Student: The target is a transmembrane protein from Vibrio: MNTKLFRVFGAMGLVLMLSSQLAYAAFSPEQVKAVYLYRIVSFIHWQNEDRMSSINICVPDSDEIRSIMSEIAEGKTVRNKPIHITSQGCDVVFISQRTNLTMLKTMPKNTVTVSDVLRFTDYGGAVELVTKAGKIKPKVNLGNVGSYRISSNFLRVSDVEGELK

The starting minibinder is: NKEEFIKEEEKKFKKVVKKEIKKLKKESDEEEAEEIEKQALEFWDMFKKPSKTPEEAKQLYKELAYIFFGLDDDQ

A model of the two together, with the target as the first chain:
């Protein structure tokens, strides 16, 4: 008889605990990925950089990330070169769909590959944006870096694996 | 009010940026460190405007400090 009252109080306690799980994030996951993608560009030094008229960022398979990149990066310059969000002549490519990883097989050596696809750096990608415990952190496989250099200032905030070839 | 706590959090953010940039200038290229400083402050200015509560401003601080400097302080 008296045990029914304890069961009622227990149920109300669970409801209060569920309401405390609401967390404020300043950015959506897609916004964080776009900020990292923009940040990466400043830390890439291409071997052919002196012949480049612009830094072309391609996002072939995510309308949302492409839209955010257009908002935050359009009109900006890096080392006196304008950033263009485009579909051709890619200096940086962001791949968001696993089915598009086949693009890595024919990727030019001077194109920086970036992705949020799980195990991207195991499949030949250079930079993976890894989500762990609600945080996004870059992972770099130095063995997959092509005809460009990644500054130590970006590697400092990344998990780094592999060896430069 | 909103503007007061945003200004306080902005002061904290600018302090941590200054501290971390000093470290980077000792360890690496000064021009690149100054570029990181500019980017961090630009994103703070861009995203502080949507912040409407003290909790949102503190979360913006935490997220930018993490993205730019790898600072993971949950406290």

Tutor: Every structure and outcome here comes from computer prediction, with nothing measured in an assay.

Student: In the binder, Ile36 rests against target Phe43 and Asn153, Phe43 against target Val35, Tyr38 and Ile72, and Tyr66 against target Lys135. Would Ile36Ala+Phe43Tyr+Tyr66Arg impair recognition?

Tutor: Yes, predicted recognition is impaired. Tyr43 keeps the same neighbors and Arg66 hydrogen-bonds to target Tyr36 and the Ile136 backbone, but Ala36 loses both former partners. That lost packing may matter, though no replacement is isolated.

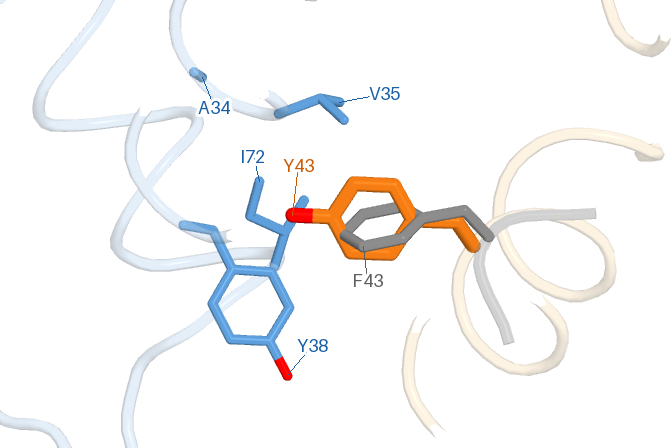
Phe43Tyr near target Val35, Tyr38 and Ile72, with the old side chain gray, the new one orange and target residues blue. Throughout, dashed lines are the polar contacts of just the one model drawn; the text follows the consensus of the predictions, so the two can differ.

Student: Binder Glu27 forms a salt bridge with target Arg156, Glu35 grazes target Ser42, and Phe47 lies against target Phe27. What does Glu27Trp+Glu35Asp+Phe47Tyr do to the interaction?

Tutor: Nothing notable; it holds in the prediction. Trp27 finds no lasting partner, Asp35 stays marginal, and Tyr47 preserves the aromatic contact. The salt bridge seems dispensable in this combination.

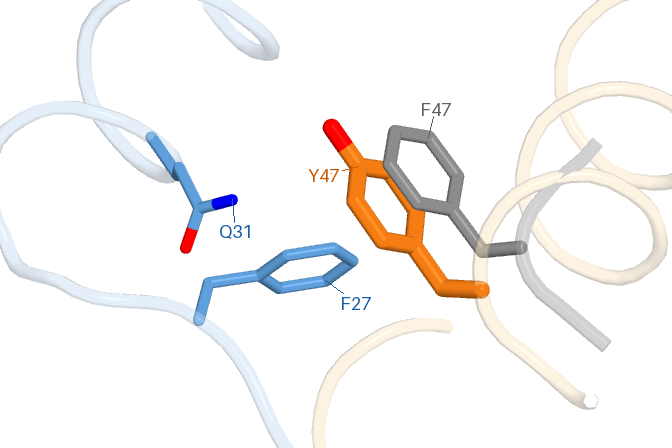
Phe47Tyr beside target Phe27 and Gln31.

Student: Asp74, in the binder's tail, pairs with target Lys135. Does Asp74Ser undermine what the parent, our best design so far, does well?

Tutor: No, it is expected to keep pace. Ser74 makes no steady contact, but binder Asp72 also pairs with that lysine in the parent, so a second acid may be redundant.

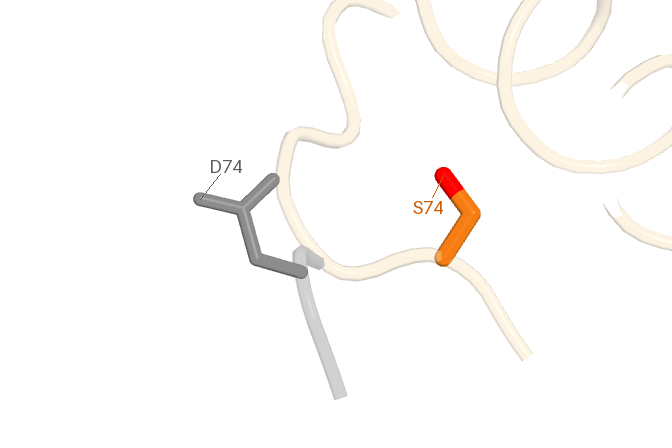
Asp74Ser, with the old binder overlaid on the new pose and no target residue near enough to draw.

Student: Pro50, in the binder's second helix, has no stable target contact. Pro50Gln would impair recognition: true?

Tutor: Not true; predicted recognition improves, and this candidate becomes the parent. Gln50 brushes target Ala26 and Gln31, and binder Phe47 gains target Val35, though binder Glu63 loses a hydrogen bond. Removing proline may let the helix settle better; the contacts alone hardly explain the gain.

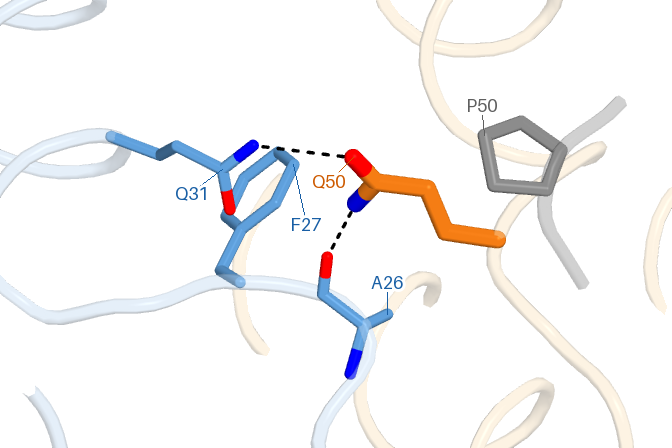
Pro50Gln near target Ala26, Phe27 and Gln31.

Student: Binder Met46 leans on target Ile72. Say what Met46Leu does to the interaction.

Tutor: The modelled interaction holds, and the parent stays. Leu46 covers the same isoleucine, suggesting that either nonpolar side chain serves.

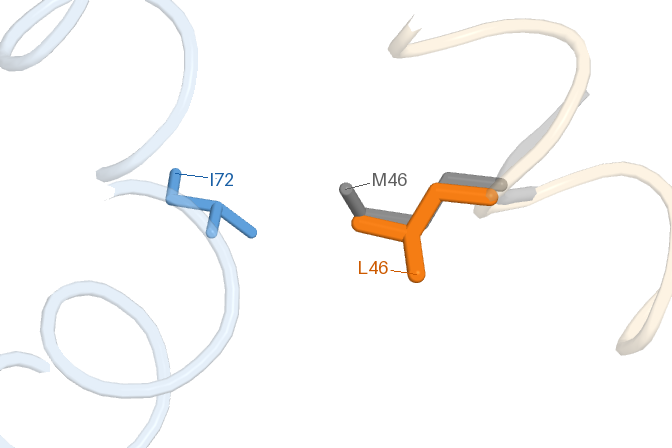
Met46Leu beside target Ile72.

Student: In the binder's third helix, Leu60 and Glu63 touch target Phe27, while Tyr66 lies along target Lys135 and Lys137. Does Leu60Met+Glu63Gln+Tyr66Phe undermine the parent?

Tutor: No, it is predicted to build on it, and all three replacements carry forward with Gln50. Met60 reaches target Ala26 as well as Phe27, Gln63 hydrogen-bonds to the Phe27 backbone, and Phe66 keeps both lysines. A closer fit around that target loop is plausible, since glutamine can donate a hydrogen bond where charged glutamate cannot, but credit belongs to the set.

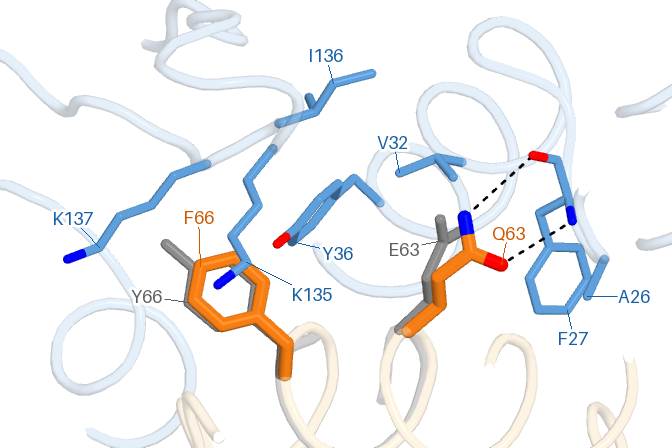
Tyr66Phe and Glu63Gln with target Ala26, Phe27, Tyr36, Lys135 and Lys137.

Student: Binder Lys49 makes no lasting contact with the target. Is it true that Lys49Gly would impair recognition?

Tutor: No, computed recognition stays steady. Gly49 has no partner either, so this side chain probably contributes little.

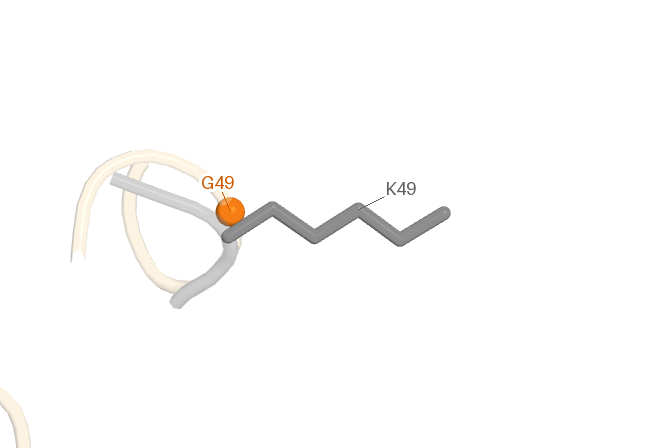
Lys49Gly, with no target residue close enough to show.

Student: Binder Phe68 sits against target Val35 and Arg39, and its backbone hydrogen-bonds to that arginine. What does Phe68Asp do?

Tutor: It greatly loosens the predicted interaction. Asp68 holds no steady contact and the binder shifts. Binder Ile36 leaves target Asn153, Met60 leaves target Ala26, and Gln50 loses a hydrogen bond it makes to Ala26 in the parent. The ring probably anchors the pose by covering the valine and the arginine's hydrocarbon stem.

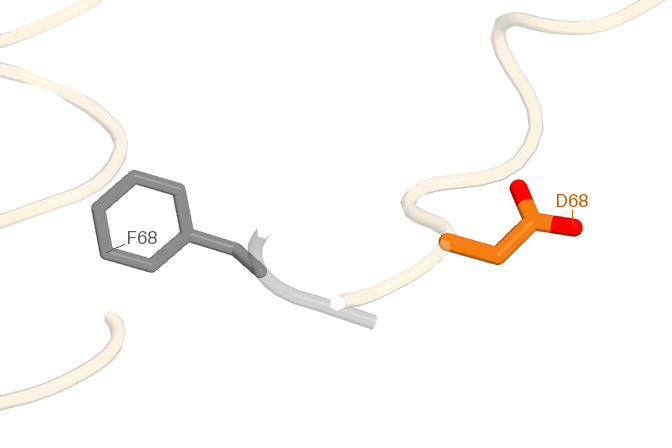
Phe68Asp, with the old binder superimposed on the new pose and no target residue within drawing range.

Student: Binder Glu56 skims target Ala23, Tyr24 and Ala26, Gln59 skims Ala26, and Phe68 covers target Val35 and Arg39. Does Glu56Met+Gln59Tyr+Phe68Gln undermine the parent?

Tutor: Yes, the prediction says it does. Met56 settles against target Tyr24 and Tyr59 against Ala26. Gln68 hydrogen-bonds to Arg39 but gives up Val35. Losing the ring is the likely cost, although the other replacements cloud that inference.

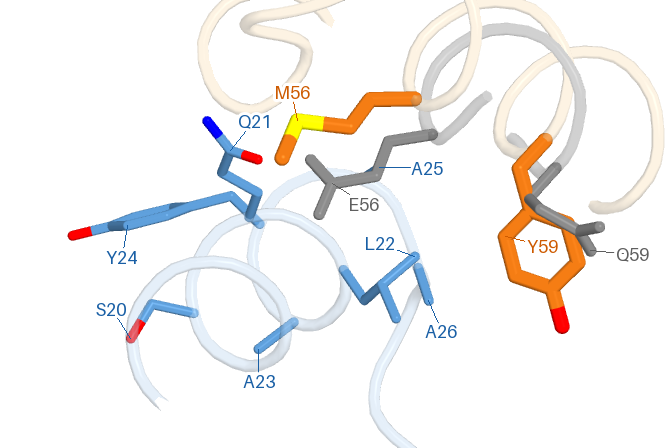
Glu56Met and Gln59Tyr along the target stretch from Ser20 to Ala26.

Student: Take binder Glu56 alone, with its faint contacts around target Tyr24. Glu56Gln would impair recognition: true?

Tutor: Not true; predicted recognition is steady. Gln56 adds a hydrogen bond to the backbone of target Ala25, perhaps too exposed at this edge to gain much over bonding with water.

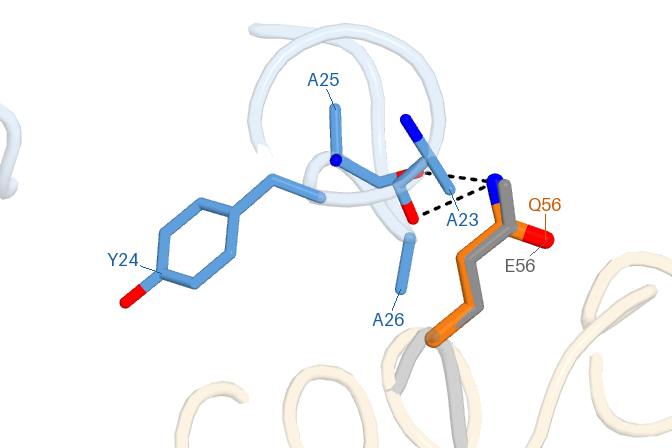
Glu56Gln near target Ala23, Tyr24, Ala25 and Ala26.

Student: Binder Ile36 meets target Phe43 and Asn153, Met60 meets target Ala26 and Phe27, and Phe68 meets target Val35 and Arg39. What does Ile36Leu+Met60Lys+Phe68Leu do?

Tutor: It loosens the modelled interaction. Lys60 keeps its neighbors and hydrogen-bonds to the Ala26 backbone, but Leu36 loses Asn153, and Leu68 retains only the backbone bond to Arg39. Shape may matter as well as hydrophobicity, though the blame cannot be divided.

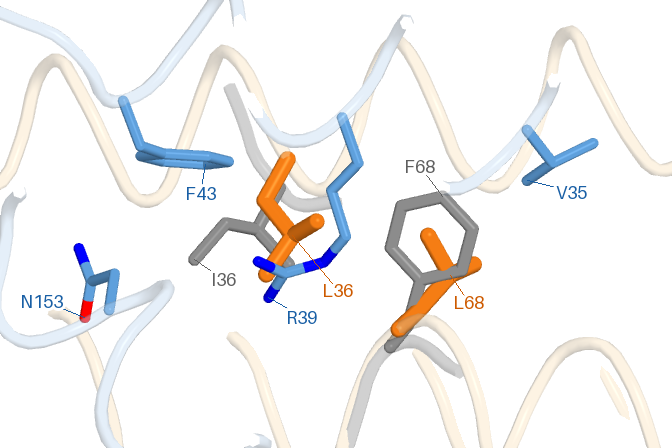
Phe68Leu and Ile36Leu with target Val35, Arg39, Phe43 and Asn153.

Student: Does Phe68Gly, removing the binder's ring from target Val35 and Arg39, undermine the parent?

Tutor: Yes, severely, by prediction. Gly68 only grazes Arg39, and binder Ser28, Phe43 and Gln50 lose contacts too. Since glycine adds no charge, the missing ring probably explains much of the aspartate result as well.

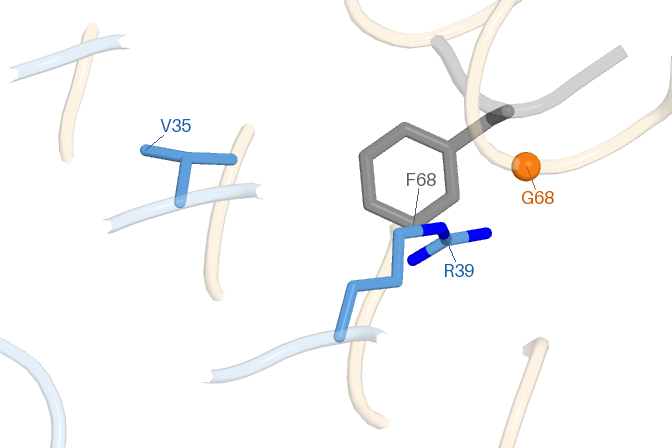
Phe68Gly beside target Val35 and Arg39.

Student: Binder Phe47 touches target Phe27, Glu56 lies lightly near target Tyr24, and Phe68 rests on target Val35 and Arg39. Would Phe47Tyr+Glu56Gly+Phe68Asp impair recognition?

Tutor: Yes, predicted recognition falls sharply, and the binder moves. Tyr47 touches Phe27 and Val35, Gly56 remains peripheral, and Asp68 forms a salt bridge with Arg39. Phe68Asp alone is similarly damaging, so charge pairing seems a poor substitute for the ring.

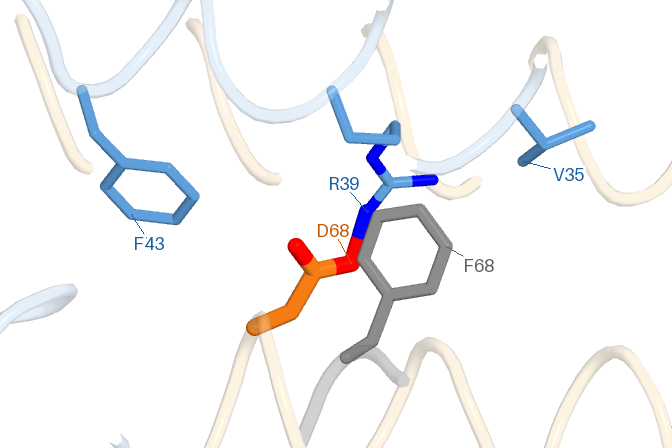
Phe68Asp with target Val35, Arg39 and Phe43.

Student: With binder Phe47 on target Phe27, Lys49 free and Glu56 skimming the loop around target Tyr24, what does Phe47Tyr+Lys49Gly+Glu56Gln do?

Tutor: The computed interaction holds. Tyr47 keeps Phe27, Gly49 stays unengaged, and Gln56 touches Tyr24 and hydrogen-bonds to the target's Ala23 backbone. Tyrosine again appears acceptable at 47.

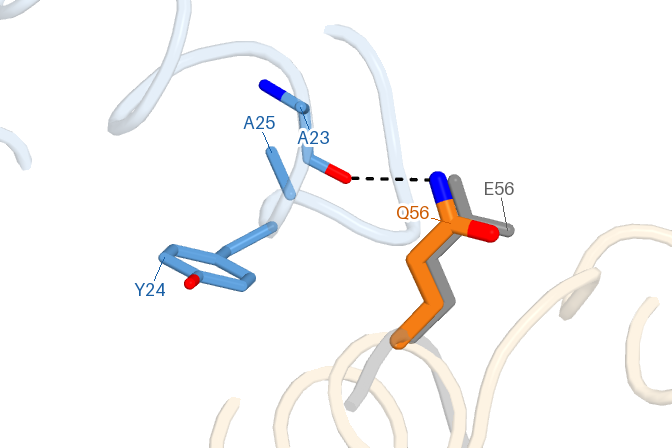
Glu56Gln beside target Ala23, Tyr24 and Ala25.

Student: Binder Phe43 nestles among target Val35, Tyr38 and Ile72. Does Phe43Leu undermine the parent?

Tutor: No, it keeps pace in the prediction. Leu43 reaches all three, while binder Gln39 and Glu42 gain hydrogen bonds to Tyr38. This patch apparently accepts nonpolar bulk without a ring.

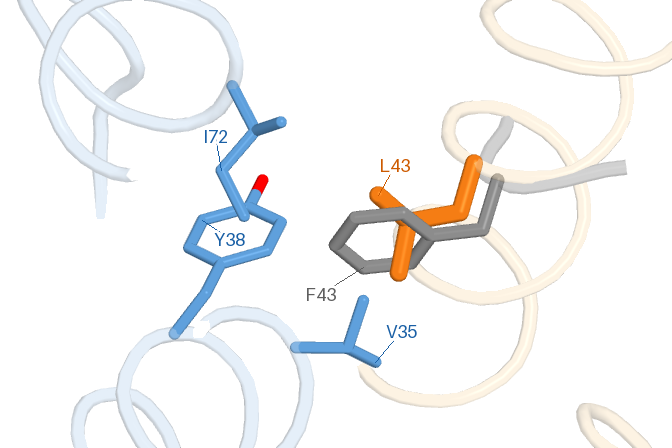
Phe43Leu among target Val35, Tyr38 and Ile72.

Student: Ser28, in a binder loop, hydrogen-bonds to target Asn153. Ser28Glu would impair recognition: true?

Tutor: Not true; it is expected to stay steady. Glu28 lies against Asn153, hydrogen-bonds to target Ser152 and forms a salt bridge with target Arg156. The cost of pulling a charge from water may offset those additions.

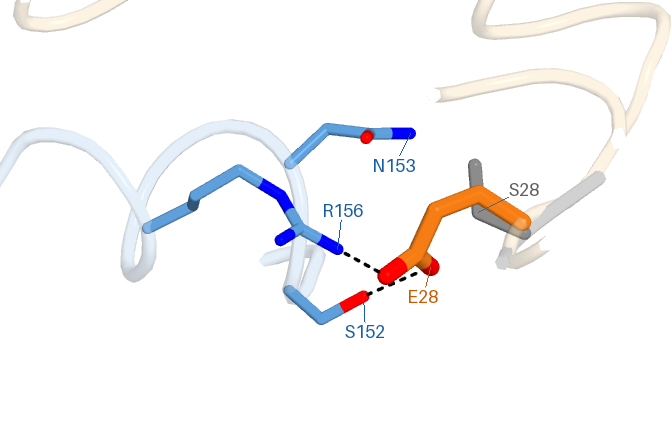
Ser28Glu with target Ser152, Asn153 and Arg156.

Student: Binder Phe47 contacts target Phe27. Say what Phe47Leu does.

Tutor: It loosens the predicted interaction. Leu47 still touches Phe27, but binder Gln50 and Met60 lose their hold on target Ala26. Since tyrosine is tolerated, a broad ring may help position that loop.

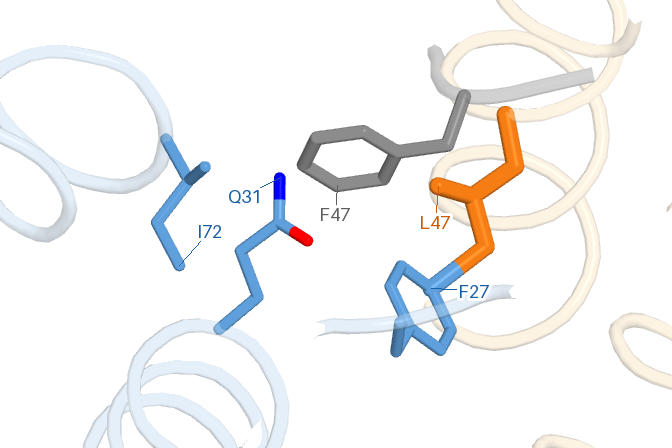
Phe47Leu near target Phe27, Gln31 and Ile72.

Student: Which design comes out best overall?

Tutor: The one carrying Pro50Gln+Leu60Met+Glu63Gln+Tyr66Phe, predicted to be far better than the start, with a confidently modelled interface: NKEEFIKEEEKKFKKVVKKEIKKLKKESDEEEAEEIEKQALEFWDMFKKQSKTPEEAKQMYKQLAFIFFGLDDDQ

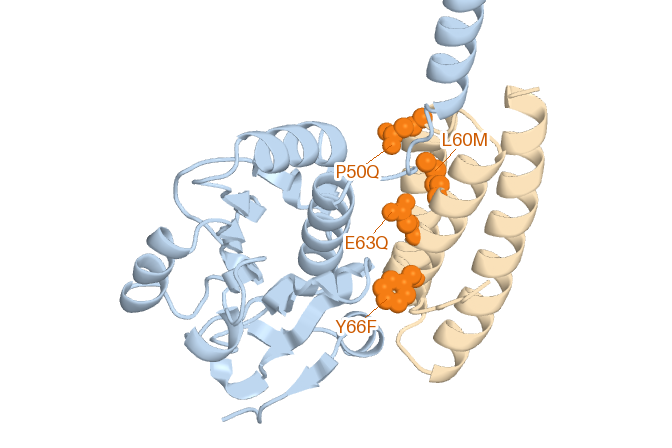
The final complex, with the target pale blue, the binder pale orange and side chains that differ from the start as orange spheres.

Student: What does this target want from a binder?

Tutor: The predictions favor a nonpolar core: phenylalanine at binder position 68 against target Val35 and Arg39, an aromatic ring at 47 against target Phe27, and phenylalanine or leucine at 43, with methionine or leucine at 46, by target Ile72. Binder Leu64 and Ile67 also line this core, but are never varied.

They also favor Gln50, which hydrogen-bonds to target Ala26 and Gln31 in the final model, and Met60, Gln63 and Phe66 as a group. Keeping binder Ile36 looks prudent, though it only changes alongside other positions.

They disfavor small or polar side chains at 68 and leucine at 47. Extra polar contacts from binder positions 28 and 56 bring no clear predicted gain.